Researcher: The target is a bacterial N-carbamoylputrescine amidase: MVKVSAIQMQMSDDRDSNVSKAEALVRESHANGAQIILLPELFSSLYFCKDMDEKYFSLAQELKNNSLIERFSQLAKELSVVILVSYFEKSEEDYFNSLVVVDASGKIMDNYRKTHIPDGPGYEEKFYFKPGDTGFKVYDTAYGKIGIGICWDQWFCETARALTLMGAEIIFYPTAIGSEPEIHLDSKEHWQRVQMGHAATNTVPVVVANRIGEEVGESCSLTFYGSSFITDYTGTKIAEASRDKEEIIYADFDLEDNAKQREYWGLIRDRKPKAYKILCE

The starting minibinder is: GGSDEERRRREHRRLRREIRQALRALYRVAKDVRRRLRARGGEEGFLPYWNAFKMFFYLFREGDLDNDEQRVLLAAVRDLYRQVKAIQDAL

Computed backbone of the complex, before any changes:
């Protein structure tokens, strides 16, 4: 049995306040027995991607000697928990939307760089981030093999399938999603359904953490709709957070039993890759 | 062979620096034009220029461009800059 949590929180423009809040919620998750703890996408700041403004590049930090990552490395070691830490990465003259897995020993594992970068009103990520060059990653942690996709990655069925083929026992999606400034579309049900479908077709649980609250920018305002959630291996939602409250959601997984069910259903075994040529075009 | 590769790599780095500088200059002028047009109640006629800037910027960031492709991009960015600057000066 492994217990996971997804942290749903509101951010402010005060980096130290955001980080301290995240640390407190990680401690609360641990106190409730969570072993693998997911924070929201880019949780140390407001979602600056709602604006195209070069001043926000100053928020980026390198992987090496990263003060944010080092704080969570120390916390992970203290609590013997795995923490999934999203951060704005600078690498030489390039920038990425990145995540590190911090293992229960405090070990900082290789980073993942978000593969699929969105572009549109309120979600101007292509201004800041280059497409990731790490490929998809699965991490062999103290509490299980985990796969990572960041936000927009979650919309692509290829993400979940690749992670599953690489051995992911649980897939985690740090996220920042909410209102659409120009079309006023409420995409929450669609957003959750896509990921539930990916969990179902791969027979792998999915864990999703979103931010909440209204964030006012120069170009637009976004209201993040929270609704963080967890599925079982069938894609059924087994935990869901509110749209607008800070909270932590939890799930317990029997990874051995989940693996037996995945083997029984044979959805991976019965693939016919020779028929899938078009998917690599 | 080897000296040609060194020359090619130096040119690649030079072109990247020039494109980055040109894009930054274009960004600042285009952002100012957008801001001033919004204040006057409409930026619709400028959006094609802004979208062209975005396209060039994304190509620079995401593209794996060789030196010939970079020279084409640099020229395109500089041309767009002149057009946007002219619009800015007319405001």
């Amino acid at each position: 049995m492994v217990k996971v949590s997804a942290i749903q929180m509101q951010m402010s423009d005060d980096r130290d306040s955001n980080v301290s809040k995240a640390e407190a919620l990680v401690r609360e998750s641990h106190a409730n027995g969570a072993q693998i703890i997911l924070l929201p996408e880019l949780f140390s700041s407001l979602y600056f991607c709602k604006d195209m403004d070069e001043k926000y590049f100053s928020l980026a930090q390198e992987l090496k000697n990263n003060s944010l990552i080092e704080r969570f490395s120390q916390l992970a070691k203290e609590l013997s928990v795995v923490i999934l830490v999203s951060y704005f990465e600078k690498s030489e003259e390039d920038y990425f939307n990145s995540l590190v897995v911090v293992d229960a020993s405090g070990k900082i594992m290789d980073n993942y760089r978000k593969t699929h970068i969105p572009d549109g009103p309120g979600y101007e990520e292509k201004f800041y981030f280059k497409p990731g060059d790490t490929g998809f990653k699965v991490y062999d942690t103290a509490y299980g093999k985990i796969g990572i996709g960041i936000c927009w990655d979650q919309w692509f069925c290829e993400t979940a399938r690749a992670l599953t083929l690489m051995g992911a026992e649980i897939i985690f999606y740090p996220t920042a999603i909410g209102s659409e400034p120009e079309i006023h579309l409420d995409s929450k049900e669609h957003w959750q359904r896509v990921q539930m479908g990916h969990a179902a077709t791969n027979t792998v649980p999915v864990v999703v953490a979103n931010r909440i609250g209204e964030e006012v920018g120069e170009s637009c305002s976004l209201t993040f709709y929270g609704s963080s959630f967890i599925t079982d291996y069938t894609g059924t939602k087994i935990a869901e957070a509110s749209r607008d409250k800070e909270e932590i959601i939890y799930a317990d997984f029997d990874l051995e039993d989940n693996a037996k069910q995945r083997e029984y259903w044979g959805l991976i075994r019965d693939r016919k890759p020779k028929a899938y040529k078009i998917l690599c075009e | 062979g080897g000296s040609d590769e060194e020359r090619r790599r130096r040119e690649h780095r030079r072109l990247r620096r020039e494109i980055r500088q040109a894009l930054r200059a274009l960004y600042r002028v285009a952002k100012d034009v957008r801001r001033r047009l919004r204040a006057r109640g409409g930026e619709e006629g400028f959006l094609p220029y802004w979208n062209a800037f975005k396209m060039f910027f994304y190509l620079f960031r995401e593209g794996d461009l060789d030196n010939d492709e970079q020279r084409v991009l640099l020229a395109a960015v500089r041309d767009l800059y002149r057009q946007v600057k002219a619009i800015q000066d007319a405001l």

Modeller: Every structure and binding outcome here is a prediction, and nothing is measured.

Researcher: Binder R61 rests against target F57 and hydrogen-bonds to the backbone of F127 and Y128. How does R61->H change binding?

Modeller: It erodes predicted binding. The variant has no reliable pose, so its contacts are unknown, but a short, rigid ring may struggle to reach that backbone.

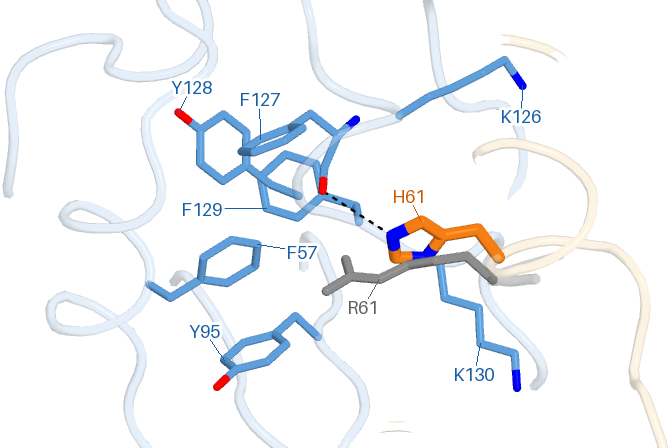
R61->H near target F57, F127 and Y128, with the old side chain gray, the new one orange and target residues blue. Dashes in these pictures mark polar contacts in a single prediction; only those that persist from model to model count as bonds in the text.

Researcher: Binder F53 only grazes target M52. F53->L: keep or toss?

Modeller: Toss; predicted binding worsens. The binder cannot be placed with confidence, and that faint original contact doesn't explain the loss.

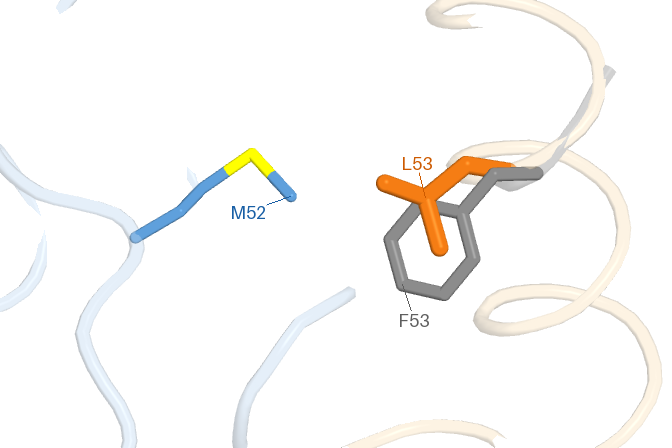
F53->L beside target M52.

Researcher: The binder's own F57 lies against target F127. Does binding get worse or better with F57->V?

Modeller: Worse, by prediction. Valine still meets F127, but binder Y58 loses target D119, and binder R61 loses its bond to Y128. Valine may be too small to support its neighbours.

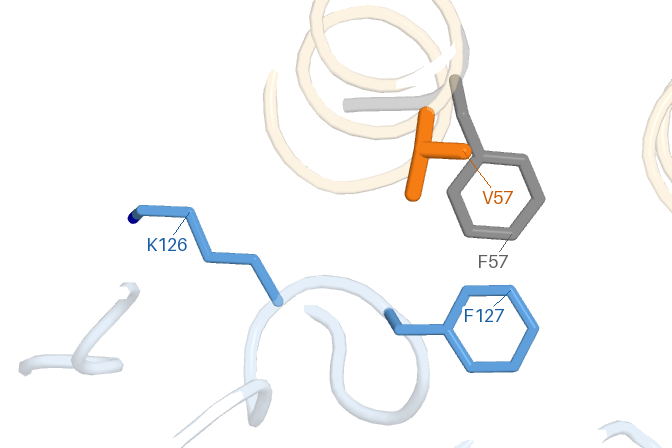
F57->V beside target K126 and F127.

Researcher: Does R61->F, replacing the arginine that bonds to the target backbone, favour binding or disfavour it?

Modeller: It strongly disfavours predicted binding. No dependable pose emerges, though a ring unable to make those hydrogen bonds plausibly suits the site poorly.

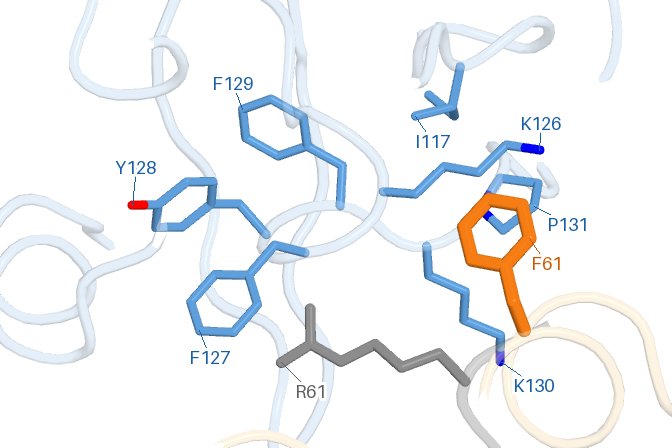
R61->F near target I117 and K126 through P131.

Researcher: What does R61->Q do to binding, at that same contact with target F57, F127 and Y128?

Modeller: It boosts predicted binding, and this variant becomes the incumbent. Glutamine bonds to the backbone of target K126 instead, while binder R20 gains target Y95 and loses its salt bridge to E93. A slim, flexible polar side chain seems to fit here.

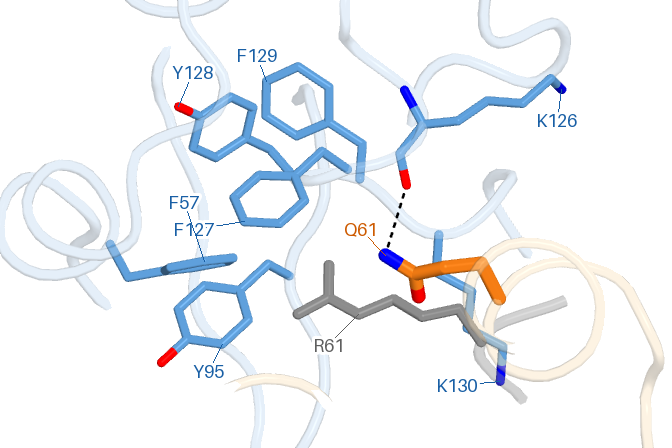
R61->Q near target K126, F127 and Y128.

Researcher: Binder R20 now touches target Y95 and bonds to the E93 backbone. Keep or toss R20->V?

Modeller: Toss; binding is expected to weaken. Valine hardly reaches E93, and binder R17 loses its salt bridge there. The position probably needs arginine's length and hydrogen-bond donors.

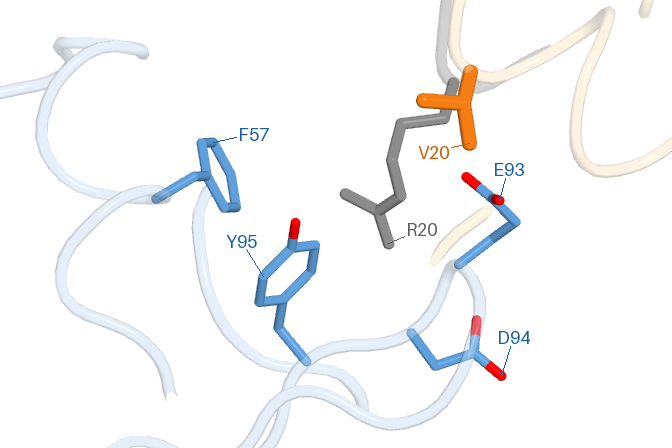
R20->V near target E93, D94 and Y95.

Researcher: Binder R24 leans on target F57. Is binding worse or better with R24->I?

Modeller: Better, as modelled, so I24 joins Q61 in the incumbent. Isoleucine settles against target E54, presumably along its carbon stem, where a compact nonpolar group may fit more easily.

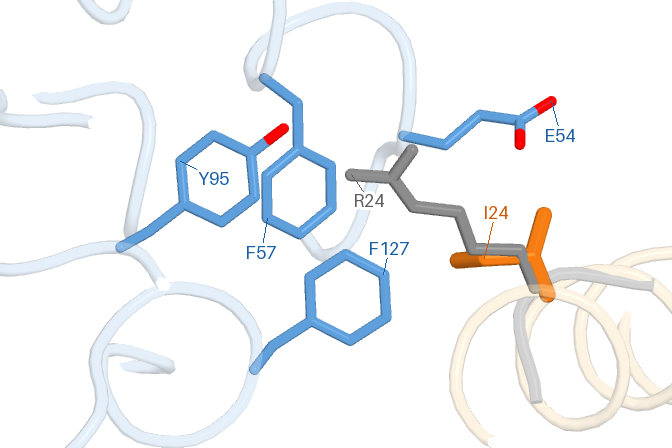
R24->I near target E54 and F57.

Researcher: R20->E reverses the binder's charge where it meets target E93 and Y95. Does that favour binding?

Modeller: It heavily disfavours it in the prediction. Glutamate finds no lasting contact, and binder R16 and R17 lose contacts with target E93 and D94. Repulsion from this acidic loop likely compounds the loss of arginine.

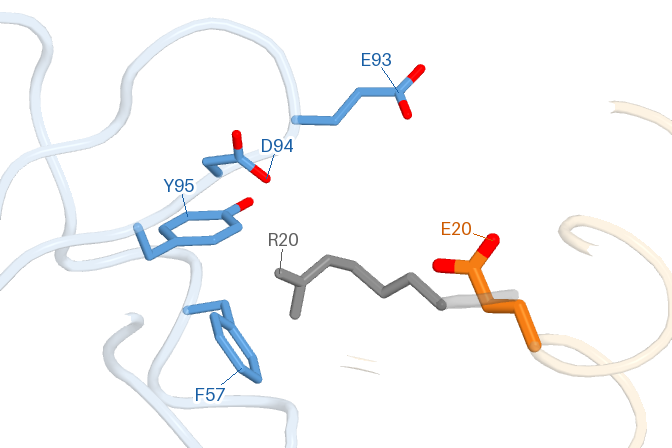
R20->E near target E93, D94 and Y95.

Researcher: In the incumbent, binder F53 sits against target M52. How does F53->Y change binding?

Modeller: It erodes computed binding. Tyrosine holds no steady contact, binder W50 loses target M52, and binder Y27 loses F127 and its bond to M52. The added hydroxyl may unsettle this nonpolar patch.

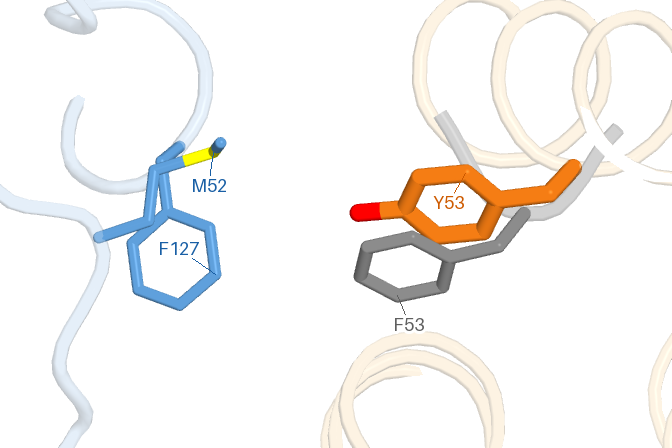
F53->Y near target M52 and F127.

Researcher: Binder Q61 now bonds to the backbone of target K126 and F127 and touches K130. Q61->W: keep or toss?

Modeller: Toss; predicted binding is far worse. Tryptophan retains those contacts and adds target F57, Y95, Y128 and F129, but binder R20 loses its bond to E93. The bulky ring may disturb the surrounding fit despite touching more.

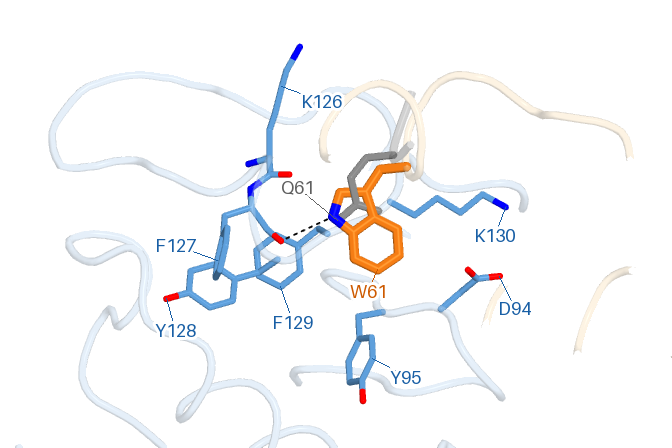
Q61->W near target Y95 and K126 through K130.

Researcher: Binder F57 still rests on target F127. Does binding get worse or better with F57->I?

Modeller: Better, by prediction, and the incumbent takes I57. It contacts both K126 and F127, while binder R13 gains target E92 and E93, and binder R20 gains target F57. Isoleucine, a carbon larger than valine, may fill the space better than either valine or a flat ring.

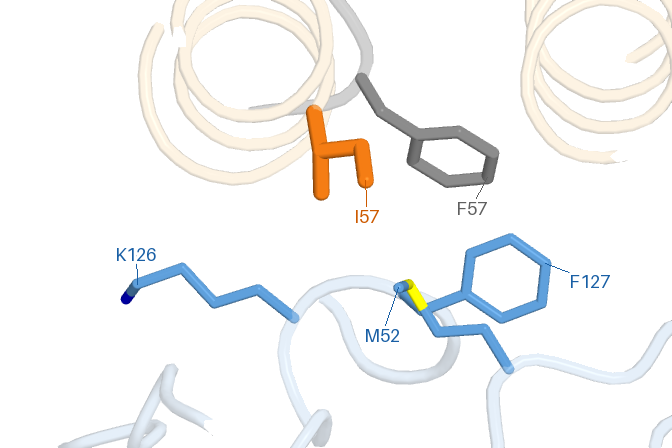
F57->I beside target K126 and F127.

Researcher: Does I57->H, at that contact with target K126 and F127, favour binding or disfavour it?

Modeller: It sharply disfavours modelled binding. Histidine touches F127 and bonds to its backbone but loses K126, and binder F53 comes off target M52. The hydrogen bond apparently cannot replace good nonpolar packing.

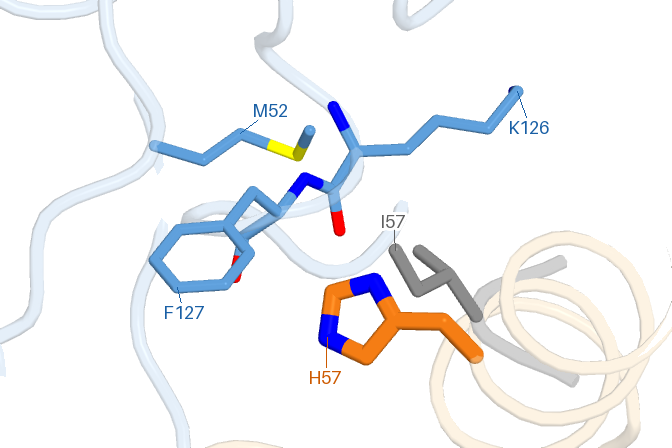
I57->H near target M52, K126 and F127.

Researcher: Binder R20 now spans target F57, Y95 and the E93 backbone. What does R20->I do to binding?

Modeller: It greatly erodes predicted binding. Isoleucine merely brushes target F57. Like valine, it probably falls short in both reach and hydrogen bonding.

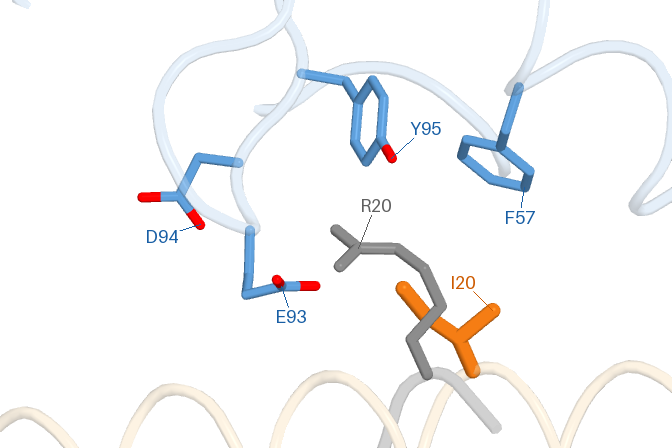
R20->I near target F57, E93 and Y95.

Researcher: Binder R28 forms a salt bridge with target E54. Keep or toss R28->N?

Modeller: Either; predicted binding is about the same, so the incumbent retains R28. Asparagine has no stable partner, and binder K31 loses its bridge to target E218. These charge pairs may contribute little, as is common when water competes for them.

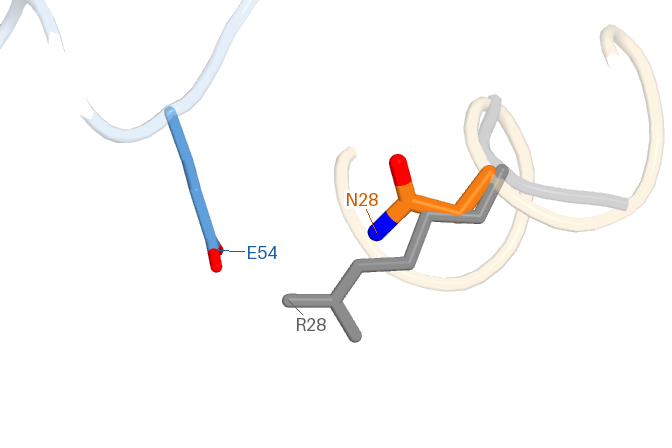
R28->N beside target E54.

Researcher: Binder I24 lies against target E54. Is binding worse or better with I24->Y?

Modeller: Worse, as computed. Tyrosine keeps E54 and adds target F57 and F127, so the contacts alone don't explain it. The ring may be too bulky.

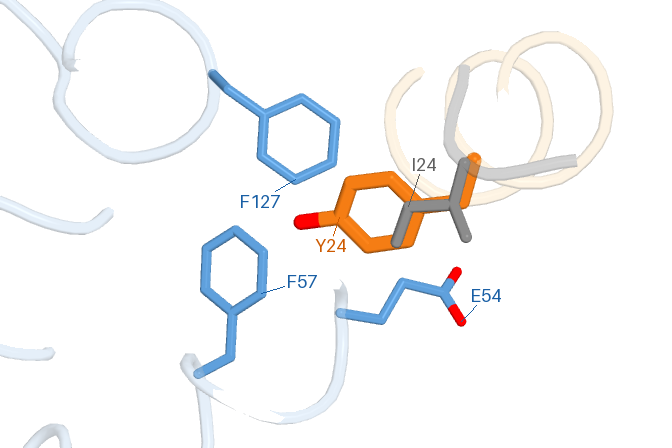
I24->Y near target E54, F57 and F127.

Researcher: Binder Y27 touches target M52 and bonds to its backbone. Does Y27->A favour binding or disfavour it?

Modeller: It favours predicted binding, and A27 enters the incumbent. Alanine meets target F127, while binder K31 takes over the bond to M52. Binder I24 gains target F57, and binder R20 forms a salt bridge with D94. Removing bulk may let the helix seat more closely.

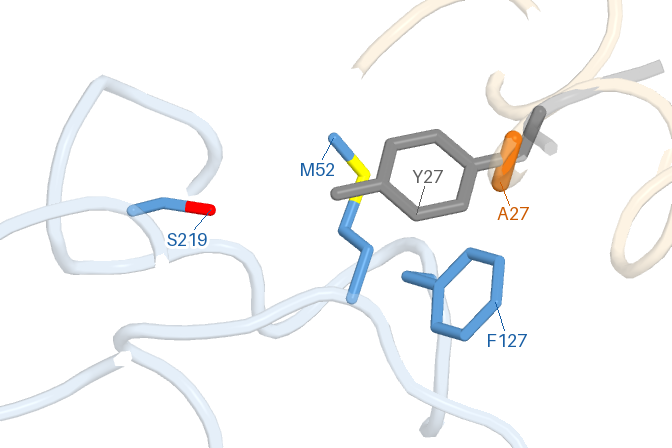
Y27->A near target M52 and F127.

Researcher: How does F53->A change binding, by removing the binder ring that rests on target M52?

Modeller: It leaves predicted binding about as is, and F53 stays. Alanine makes no persistent contact, binder I24 gains target F127, and binder R13 loses E92. The ring seems dispensable in this design.

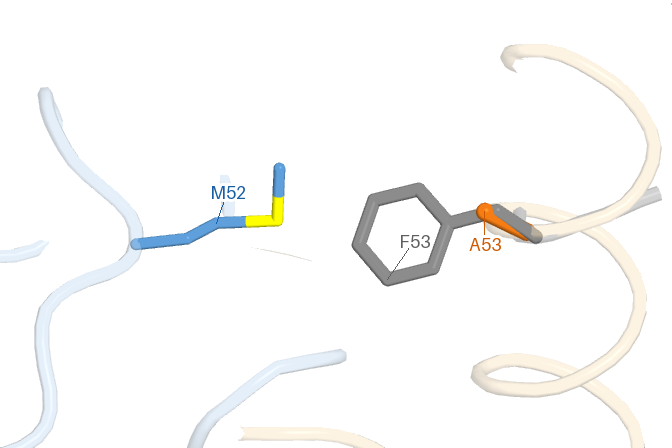
F53->A beside target M52.

Researcher: Which design is best overall?

Modeller: The one carrying R24->I/Y27->A/F57->I/R61->Q, predicted to bind far better than the start, with a confidently modelled interface: GGSDEERRRREHRRLRREIRQALIALARVAKDVRRRLRARGGEEGFLPYWNAFKMFIYLFQEGDLDNDEQRVLLAAVRDLYRQVKAIQDAL

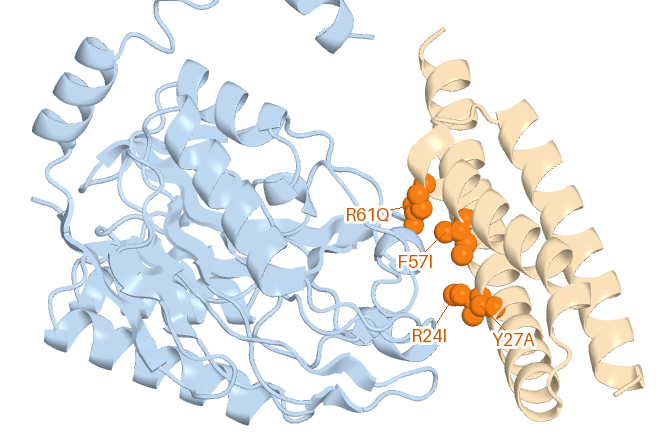
The final complex, with the target pale blue, the binder pale orange and side chains that differ from the start as orange spheres.

Researcher: What does this target want from a binder?

Modeller: On the binder's first helix, the predictions favour arginine at 20, reaching target F57, Y95 and the acidic E92 to D94 loop, which binder R13, R16 and R17 also engage. They prefer compact nonpolar residues further along, isoleucine at 24 and alanine at 27. On the second helix, they favour isoleucine at 57 against target K126 and F127, and glutamine at 61 bonding to the target backbone. Binder W50, K54, Y58 and E62 also make contact, but no edit tests them.

The predictions argue against short nonpolar or acidic residues at 20, tyrosine at 24, valine or histidine at 57, and rings at 61. Position 28 tolerates asparagine, and 53 tolerates alanine, although leucine and tyrosine there fare worse in earlier designs. Fit appears to matter more than how much of the target a side chain touches.